Biochemist: How does an antibody grip a site made mostly of loops, where greasy side chains lie among charges and exposed backbone? Our target is a HIT domain-containing protein from Alphaproteobacteria, and the binder is an Fv.

The target sequence is: MPTPTPAYDPNNVFAKILRGEIPAERVCDSKHSFAFYDISPLAPIHVLVIPRGAYTDLHDFLSRASDEEILDFWKLVDKISAEQSLIPSGFRLVSNLGPDGGQEVPHFHVHLLGGRPLGPVLPSNR

The starting Fv is: VH: QVQLVQSGAEVKKPGSSVKVSCKASGYTYTGLPWSWVRQAPGQGLEYLGYIWPKSGKANYNDKFKGRVTITADKSTSTAYMELSSLRSEDTAVYYCARLVVISLGQVKEVWGQGTMVTVSS VL: DVVMTQSPLSLPVTLGQPASISCRSSQSLVNSHGVTFLYWFQQRPGQSPRRLIYKVSNLDSGVPDRFSGSGSGTDFTLKISRVEAEDVGVYYCMQEFQEPYTFGQGTKLEIK

Here is the predicted structure of the unmutated complex.
Amino acid sequence: MPTPTPAYDPNNVFAKILRGEIPAERVCDSKHSFAFYDISPLAPIHVLVIPRGAYTDLHDFLSRASDEEILDFWKLVDKISAEQSLIPSGFRLVSNLGPDGGQEVPHFHVHLLGGRPLGPVLPSNR
Amino acid sequence: QVQLVQSGAEVKKPGSSVKVSCKASGYTYTGLPWSWVRQAPGQGLEYLGYIWPKSGKANYNDKFKGRVTITADKSTSTAYMELSSLRSEDTAVYYCARLVVISLGQVKEVWGQGTMVTVSS
Amino acid sequence: DVVMTQSPLSLPVTLGQPASISCRSSQSLVNSHGVTFLYWFQQRPGQSPRRLIYKVSNLDSGVPDRFSGSGSGTDFTLKISRVEAEDVGVYYCMQEFQEPYTFGQGTKLEIK
Repeated sequence: MPTPTPAYDPNNVFAKILRGEIPAERVCDSKHSFAFYDISPLAPIHVLVIPRGAYTDLHDFLSRASDEEILDFWKLVDKISAEQSLIPSGFRLVSNLGPDGGQEVPHFHVHLLGGRPLGPVLPSNR
Repeated sequence: QVQLVQSGAEVKKPGSSVKVSCKASGYTYTGLPWSWVRQAPGQGLEYLGYIWPKSGKANYNDKFKGRVTITADKSTSTAYMELSSLRSEDTAVYYCARLVVISLGQVKEVWGQGTMVTVSS
Repeated sequence: DVVMTQSPLSLPVTLGQPASISCRSSQSLVNSHGVTFLYWFQQRPGQSPRRLIYKVSNLDSGVPDRFSGSGSGTDFTLKISRVEAEDVGVYYCMQEFQEPYTFGQGTKLEIK
């Protein structure tokens, strides 16, 4: 059964980056995916990995993307983690969905974070 | 409010080098490019090149290839342009410019005040 | 290199009247996604350049709406609907489609 998906807004910042409207420093790309450095990094390595296709979040991506697009995306994540020398030290992948997840850009993306100890999954101070 | 403040005017002899600095203040996002442009007296604008400050990857106008070096120091929010083997034709005002984030999805271009470099024998 | 050609190079205008500046590129400035990398700058006497318009027609923050940009492909126009005294200066078009990025020769706008 299809789950209703939000309408994709083609004016979001990641759509603009894919079109070349807003500059971003490329890390790596593939047939179906694109990766670039976050402009306000939270760690020494902070890379955003996005599909080229118009998917609003992880649920939309996994629900509507082809098997080829899905494989391509995660293989690119793995390739970047290796090229950035993150396999021995470790890294974290984060994808936010919806208000409780804190999603700010309605184009599916994964944060790849590493290059230092990252601490607990959530901050301890409430 | 982001401001770009450049180093002061310089007088140089032919064959020497000059290094112009450009410091950003009031800025919270640092990953966007720095550009350098010059303007000879009474002439138009001429693009020198740009740098991505995180990677240090720079791109140069081929006219200046080999004589211009652009660098950035993230810790001080400062970019540098060095021009070597100076000629009288290099006499110009040198400007830095930078893209800054205003809000999600919006960027603005901010310019420094310019640095006069005079090359005279 | 992409050559940017402006006309006129000198533009005397009476206060309150419209002004129009043309810019032509030696090749298309449009990428595979339909985005056009054409920009307009203003340089007032004794000042640094200031970006007025990005991507053909979008006003930069703080630019008065009497400025407008239009065009496509290789032909572009900057218009000022009603020239004011502070509009005196030199106007440049510029492309960021192909490195090295290049400017037009400039158009000097004067009040007369």

Structural biologist: It has to cover nonpolar surface while satisfying any polar groups it takes away from water. Every structure and every verdict on binding here is computed, not measured. Numbering runs sequentially along each chain, without an antibody scheme.

Biochemist: What happens with leucine in place of VH Lys54, in CDR-H2?

Structural biologist: It is expected to help. Lysine lies against target Tyr37 and hydrogen-bonds to the backbone of Pro44, whereas leucine settles against target Ile39 and Pro41. VH Tyr29 also gains contact with that isoleucine, and VH Thr30 hydrogen-bonds to its backbone. A branched hydrocarbon probably suits this nonpolar patch better than a charged chain. This design becomes the parent sequence.

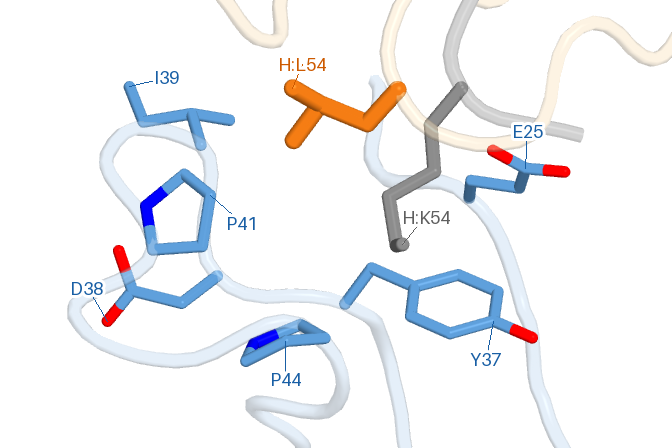
Leucine (orange) in place of VH Lys54 (gray), with target Glu25, Tyr37, Ile39, Pro41 and Pro44 in blue. Here and below, any dashes link polar atoms that lie close in one sampled model; the description keeps to bonds found in a majority of the models.

Biochemist: And asparagine in place of VH Gly105, in CDR-H3?

Structural biologist: That is predicted to be neutral. The glycine backbone hydrogen-bonds to target Lys16, while asparagine only grazes Asn11, Asn12, Val13 and Lys16. VH Leu54 also loses contact with target Ile39. The position seems to have room for this side chain without rewarding it, and the parent sequence stays.

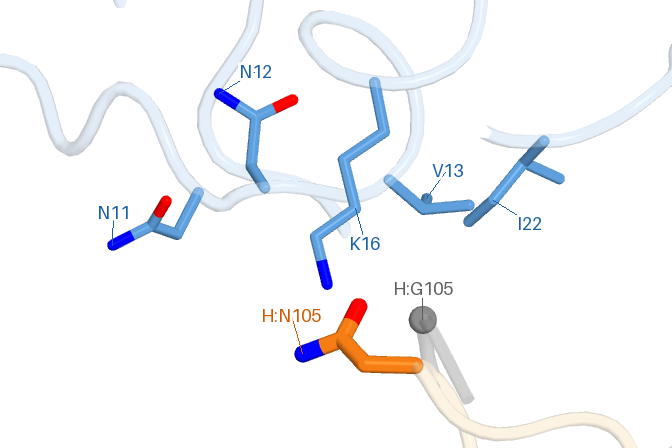
Asparagine in place of VH Gly105, with target Asn11, Asn12, Val13 and Lys16.

Biochemist: What about isoleucine in place of VH Leu99, in the same loop?

Structural biologist: Predicted binding is about the same, so leucine stays. Leucine rests on the ring of target Pro23, which isoleucine only just reaches. Moving the branch point loosens the contact, but keeping a hydrocarbon there may be enough.

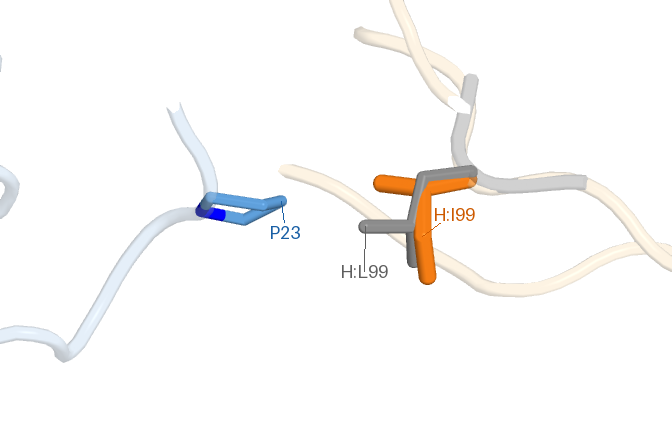
Isoleucine in place of VH Leu99, with target Pro23.

Biochemist: How does lysine in place of VH Trp52 fare?

Structural biologist: The predicted effect is strongly negative, and the mutation is dropped. This CDR-H2 tryptophan spreads across target Pro23, Ala24 and Glu25. With lysine, the complex cannot be placed reliably, so I can only infer that a thin, charged chain is a poor substitute for the broad indole face.

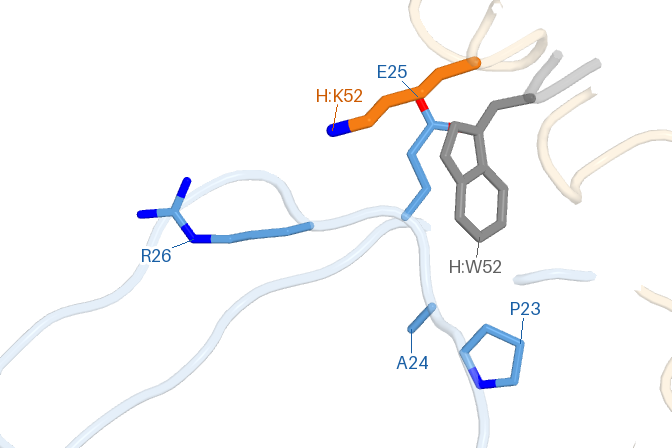
Lysine in place of VH Trp52, with target Pro23, Ala24 and Glu25.

Biochemist: And glutamate in place of VH Val101, in CDR-H3?

Structural biologist: That design is a better predicted binder and becomes the parent sequence. The contacts do not explain why. Both side chains merely brush target Ile39. Meanwhile, VH Tyr29 loses its packing against target Ile39 and Ser40, and VH Thr30 loses its hydrogen bond to the target backbone.

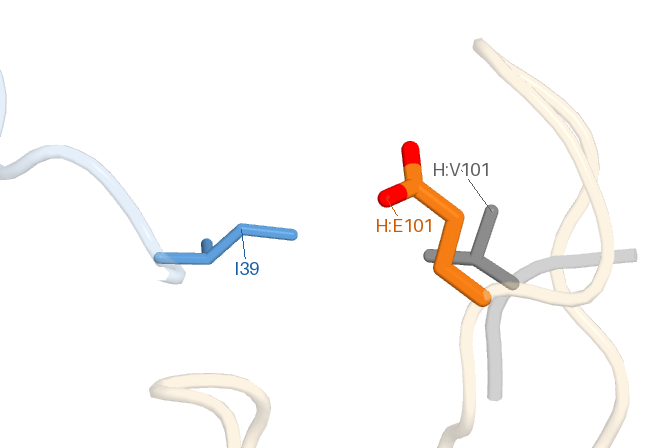
Glutamate in place of VH Val101, with target Ile39.

Biochemist: Suppose VH takes isoleucine in place of Thr30, glutamine in place of Trp52 and tyrosine in place of Gly105 together?

Structural biologist: The combination is expected to hurt badly and is not kept. In the parent sequence, VH Thr30 skims target Ile39 and Ser40, and VH Gly105 skims target Val13 and Ile22. The variant has no trustworthy arrangement to compare. Losing the indole is a plausible cause, given the lysine result, but none of these mutations is isolated.

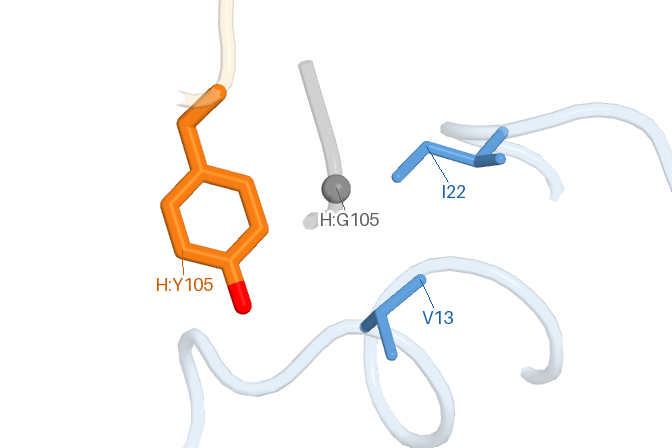
Tyrosine in place of VH Gly105, laid onto the parent pose, with target Val13 and Ile22.

Biochemist: What does tryptophan in place of VL His33 do in CDR-L1?

Structural biologist: Its predicted effect is neutral. Both rings lie against target Arg19. Tryptophan adds a hydrogen bond to the backbone of target Leu18, and VH Thr30 gains contact with target Ile39. The larger ring apparently fits, but extra contacts need not bring a net gain, and histidine stays.

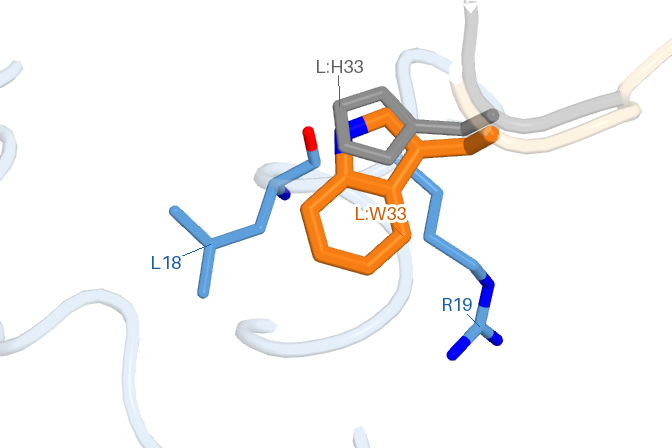
Tryptophan in place of VL His33, with target Leu18 and Arg19.

Biochemist: How about phenylalanine in place of VH Trp52, with aspartate in place of VL Asn31 and asparagine in place of VL Val35?

Structural biologist: This is a poorer predicted binder, so the parent sequence stands. Phenylalanine keeps target Ala24 and Glu25 but misses Pro23. Aspartate loses the hydrogen bond that VL Asn31 makes to the backbone of target Arg19. VL Val35 touches target Arg19 and Glu21, while its replacement keeps only Arg19. Other contacts rearrange too, so the blame cannot be apportioned from this design.

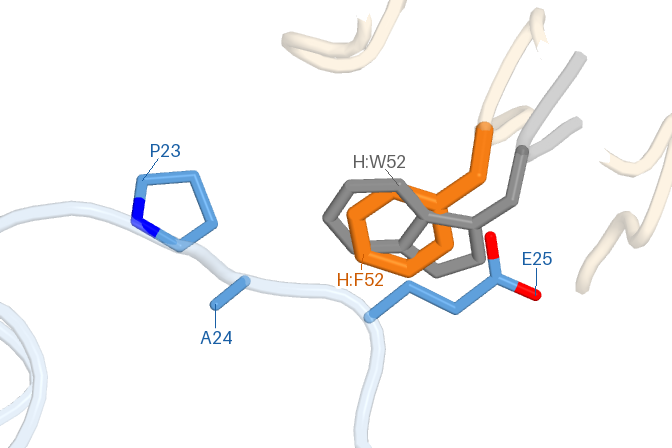
Phenylalanine in place of VH Trp52, with target Pro23, Ala24 and Glu25.

Biochemist: What follows from valine in place of VL Asn31?

Structural biologist: It is predicted to be highly deleterious and is set aside. The hydrogen bond to the backbone of target Arg19 disappears, valine finds no lasting contact, and VL Val35 also slips off that arginine. Valine's side chain cannot hydrogen-bond, which may leave CDR-L1 without an anchor.

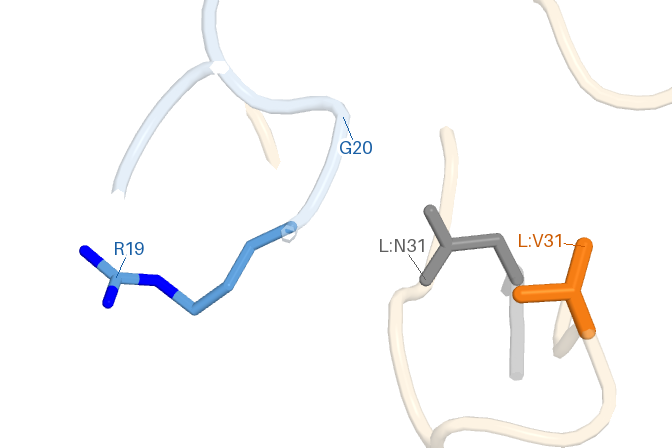
Valine in place of VL Asn31, with target Arg19 and Gly20.

Biochemist: And aspartate in place of VL Asn31, on its own?

Structural biologist: It is expected to hurt, though less than valine, so asparagine stays. The same hydrogen bond goes, with no stable contact replacing it. VL His33 leaves target Arg19 and VL Val35 leaves target Glu21, although VH Val107 gains target Ile22. Aspartate has asparagine's shape but, like valine, lacks its side-chain NH, which suggests that a donor matters here.

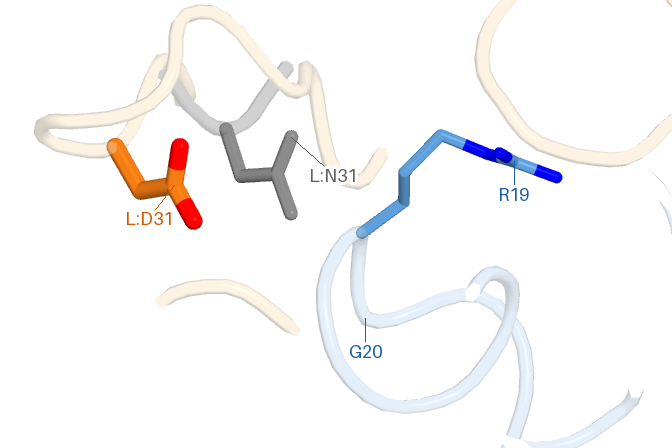
Aspartate in place of VL Asn31, with target Arg19 and Gly20.

Biochemist: What about glutamate in place of VH Leu99?

Structural biologist: The predicted effect is large and negative, and leucine is retained. Leucine covers target Pro23, whereas the variant yields no dependable model of the complex. Since isoleucine is tolerated, the likely trouble is stripping water from a carboxylate beside a nonpolar ring.

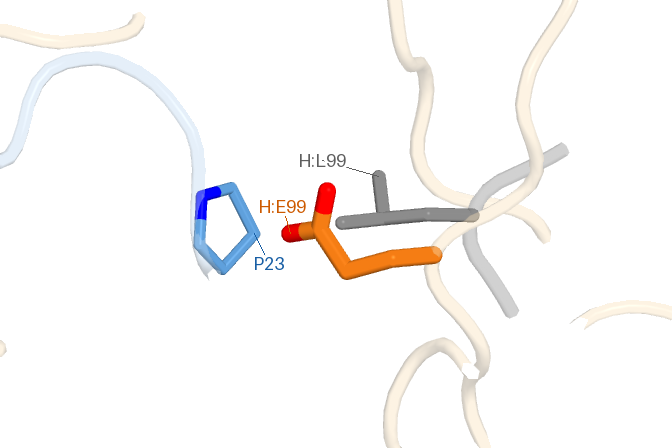
Glutamate in place of VH Leu99, with target Pro23.

Biochemist: And alanine in place of VH Ser55, in CDR-H2?

Structural biologist: That is a far poorer predicted binder, so serine remains. Serine hydrogen-bonds to target Glu25, and with alanine the binding geometry becomes uncertain. Only the hydroxyl is removed, which points to that bond as an important one.

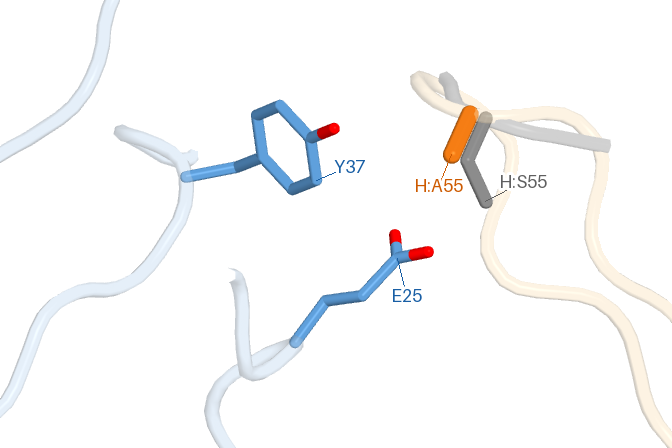
Alanine in place of VH Ser55, with target Glu25 and Tyr37.

Biochemist: Suppose VH takes proline in place of Thr30, glycine in place of Leu32 and phenylalanine in place of Val107?

Structural biologist: Together they are predicted to be beneficial, and all three enter the parent sequence. In CDR-H1, proline sits against target Ser40 and Pro41, where threonine made only glancing contact, while glycine gives up most of leucine's contact with target Ile39. In CDR-H3, valine has no consistent partner, but phenylalanine reaches target Ile22, Pro23 and Ile39. VH Tyr29 regains target Ile39 and Ser40, though VH Leu104 loses target Val105. The new aromatic ring may bridge the two target loops, but no single mutation can take the credit.

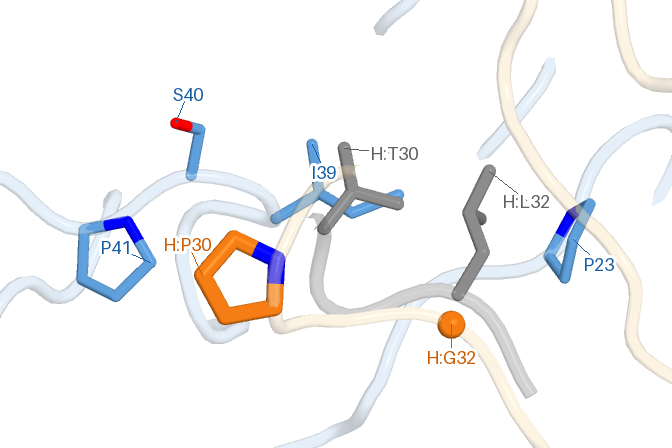
Proline in place of VH Thr30 and glycine in place of VH Leu32, with target Pro23, Ile39, Ser40 and Pro41.

Biochemist: How does aspartate in place of VL His33 fare?

Structural biologist: It is expected to hurt greatly and is not kept. Histidine leans on target Arg19, whereas aspartate forms a salt bridge with target Arg52 in a shifted pose. Some new contacts appear, but VH Pro30 leaves target Pro41, and VH Gly31 loses its backbone hydrogen bond with target Ile39. The ion pair seemingly comes at the expense of the wider fit.

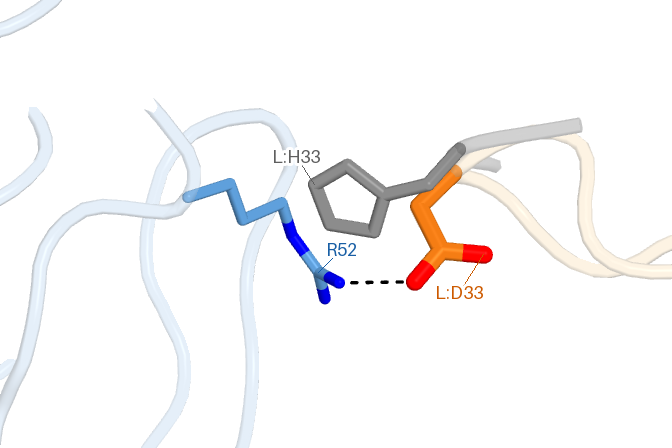
Aspartate in place of VL His33, with the parent binder laid onto the new pose and target Arg52 drawn.

Biochemist: And asparagine in place of VL Val35, by itself?

Structural biologist: It is predicted to be strongly deleterious, so valine stays. Valine nestles against target Arg19 and Glu21, probably along their hydrocarbon stems, while the polar amide holds neither. VH Leu54 also loses target Pro41, and VH Phe107 loses target Ile39. The earlier triple design containing this mutation suffers less, so its cost may depend on the surrounding sequence.

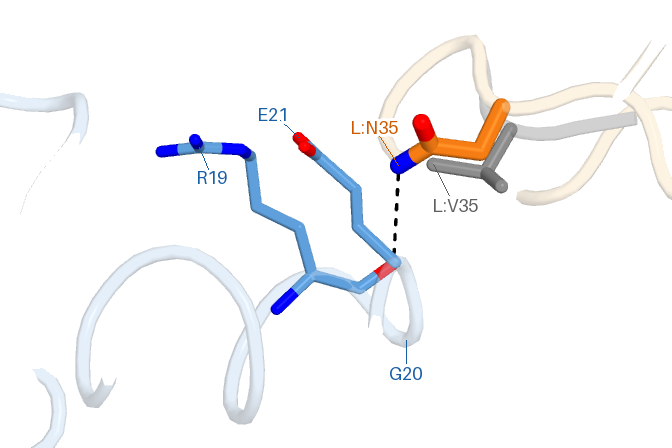
Asparagine in place of VL Val35, with target Arg19, Gly20 and Glu21.

Biochemist: Which design comes out best overall?

Structural biologist: The one carrying VH Pro30, Gly32, Leu54, Glu101 and Phe107, with VL unchanged. It is a far better predicted binder than the start, though confidence in its interface is only moderate.

Its sequence is: VH: QVQLVQSGAEVKKPGSSVKVSCKASGYTYPGGPWSWVRQAPGQGLEYLGYIWPLSGKANYNDKFKGRVTITADKSTSTAYMELSSLRSEDTAVYYCARLVEISLGQFKEVWGQGTMVTVSS VL: DVVMTQSPLSLPVTLGQPASISCRSSQSLVNSHGVTFLYWFQQRPGQSPRRLIYKVSNLDSGVPDRFSGSGSGTDFTLKISRVEAEDVGVYYCMQEFQEPYTFGQGTKLEIK

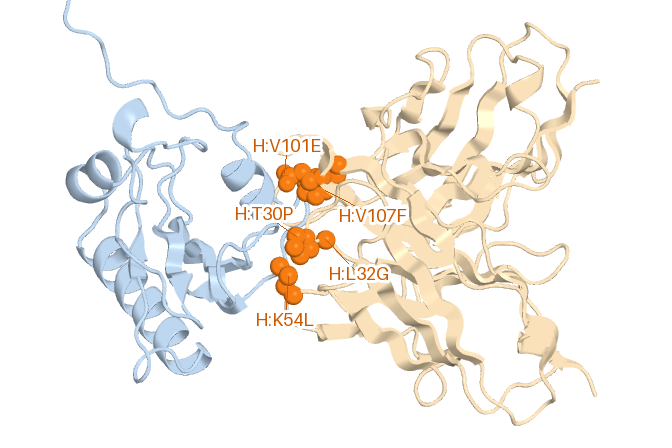
The final complex, with the target pale blue, the binder pale orange and side chains that differ from the start as orange spheres.

Biochemist: So what does this target want from a binder?

Structural biologist: The predictions favor nonpolar cover over target Ile22, Pro23, Ile39 and Pro41. That means tryptophan at VH 52, leucine at VH 54, a branched hydrocarbon at VH 99, and VH Pro30, Gly32 and Phe107 as a set. They also favor hydrogen bonds from VH Ser55 to target Glu25 and from VL Asn31 to the backbone of target Arg19, with an aromatic ring at VL 33 and valine at VL 35 against that arginine. Glutamate is preferred to valine at VH 101, for unclear reasons. They argue against removing those hydrogen-bond donors, and against putting charged or amide side chains at the packing positions, even where the target's neighboring residues are charged.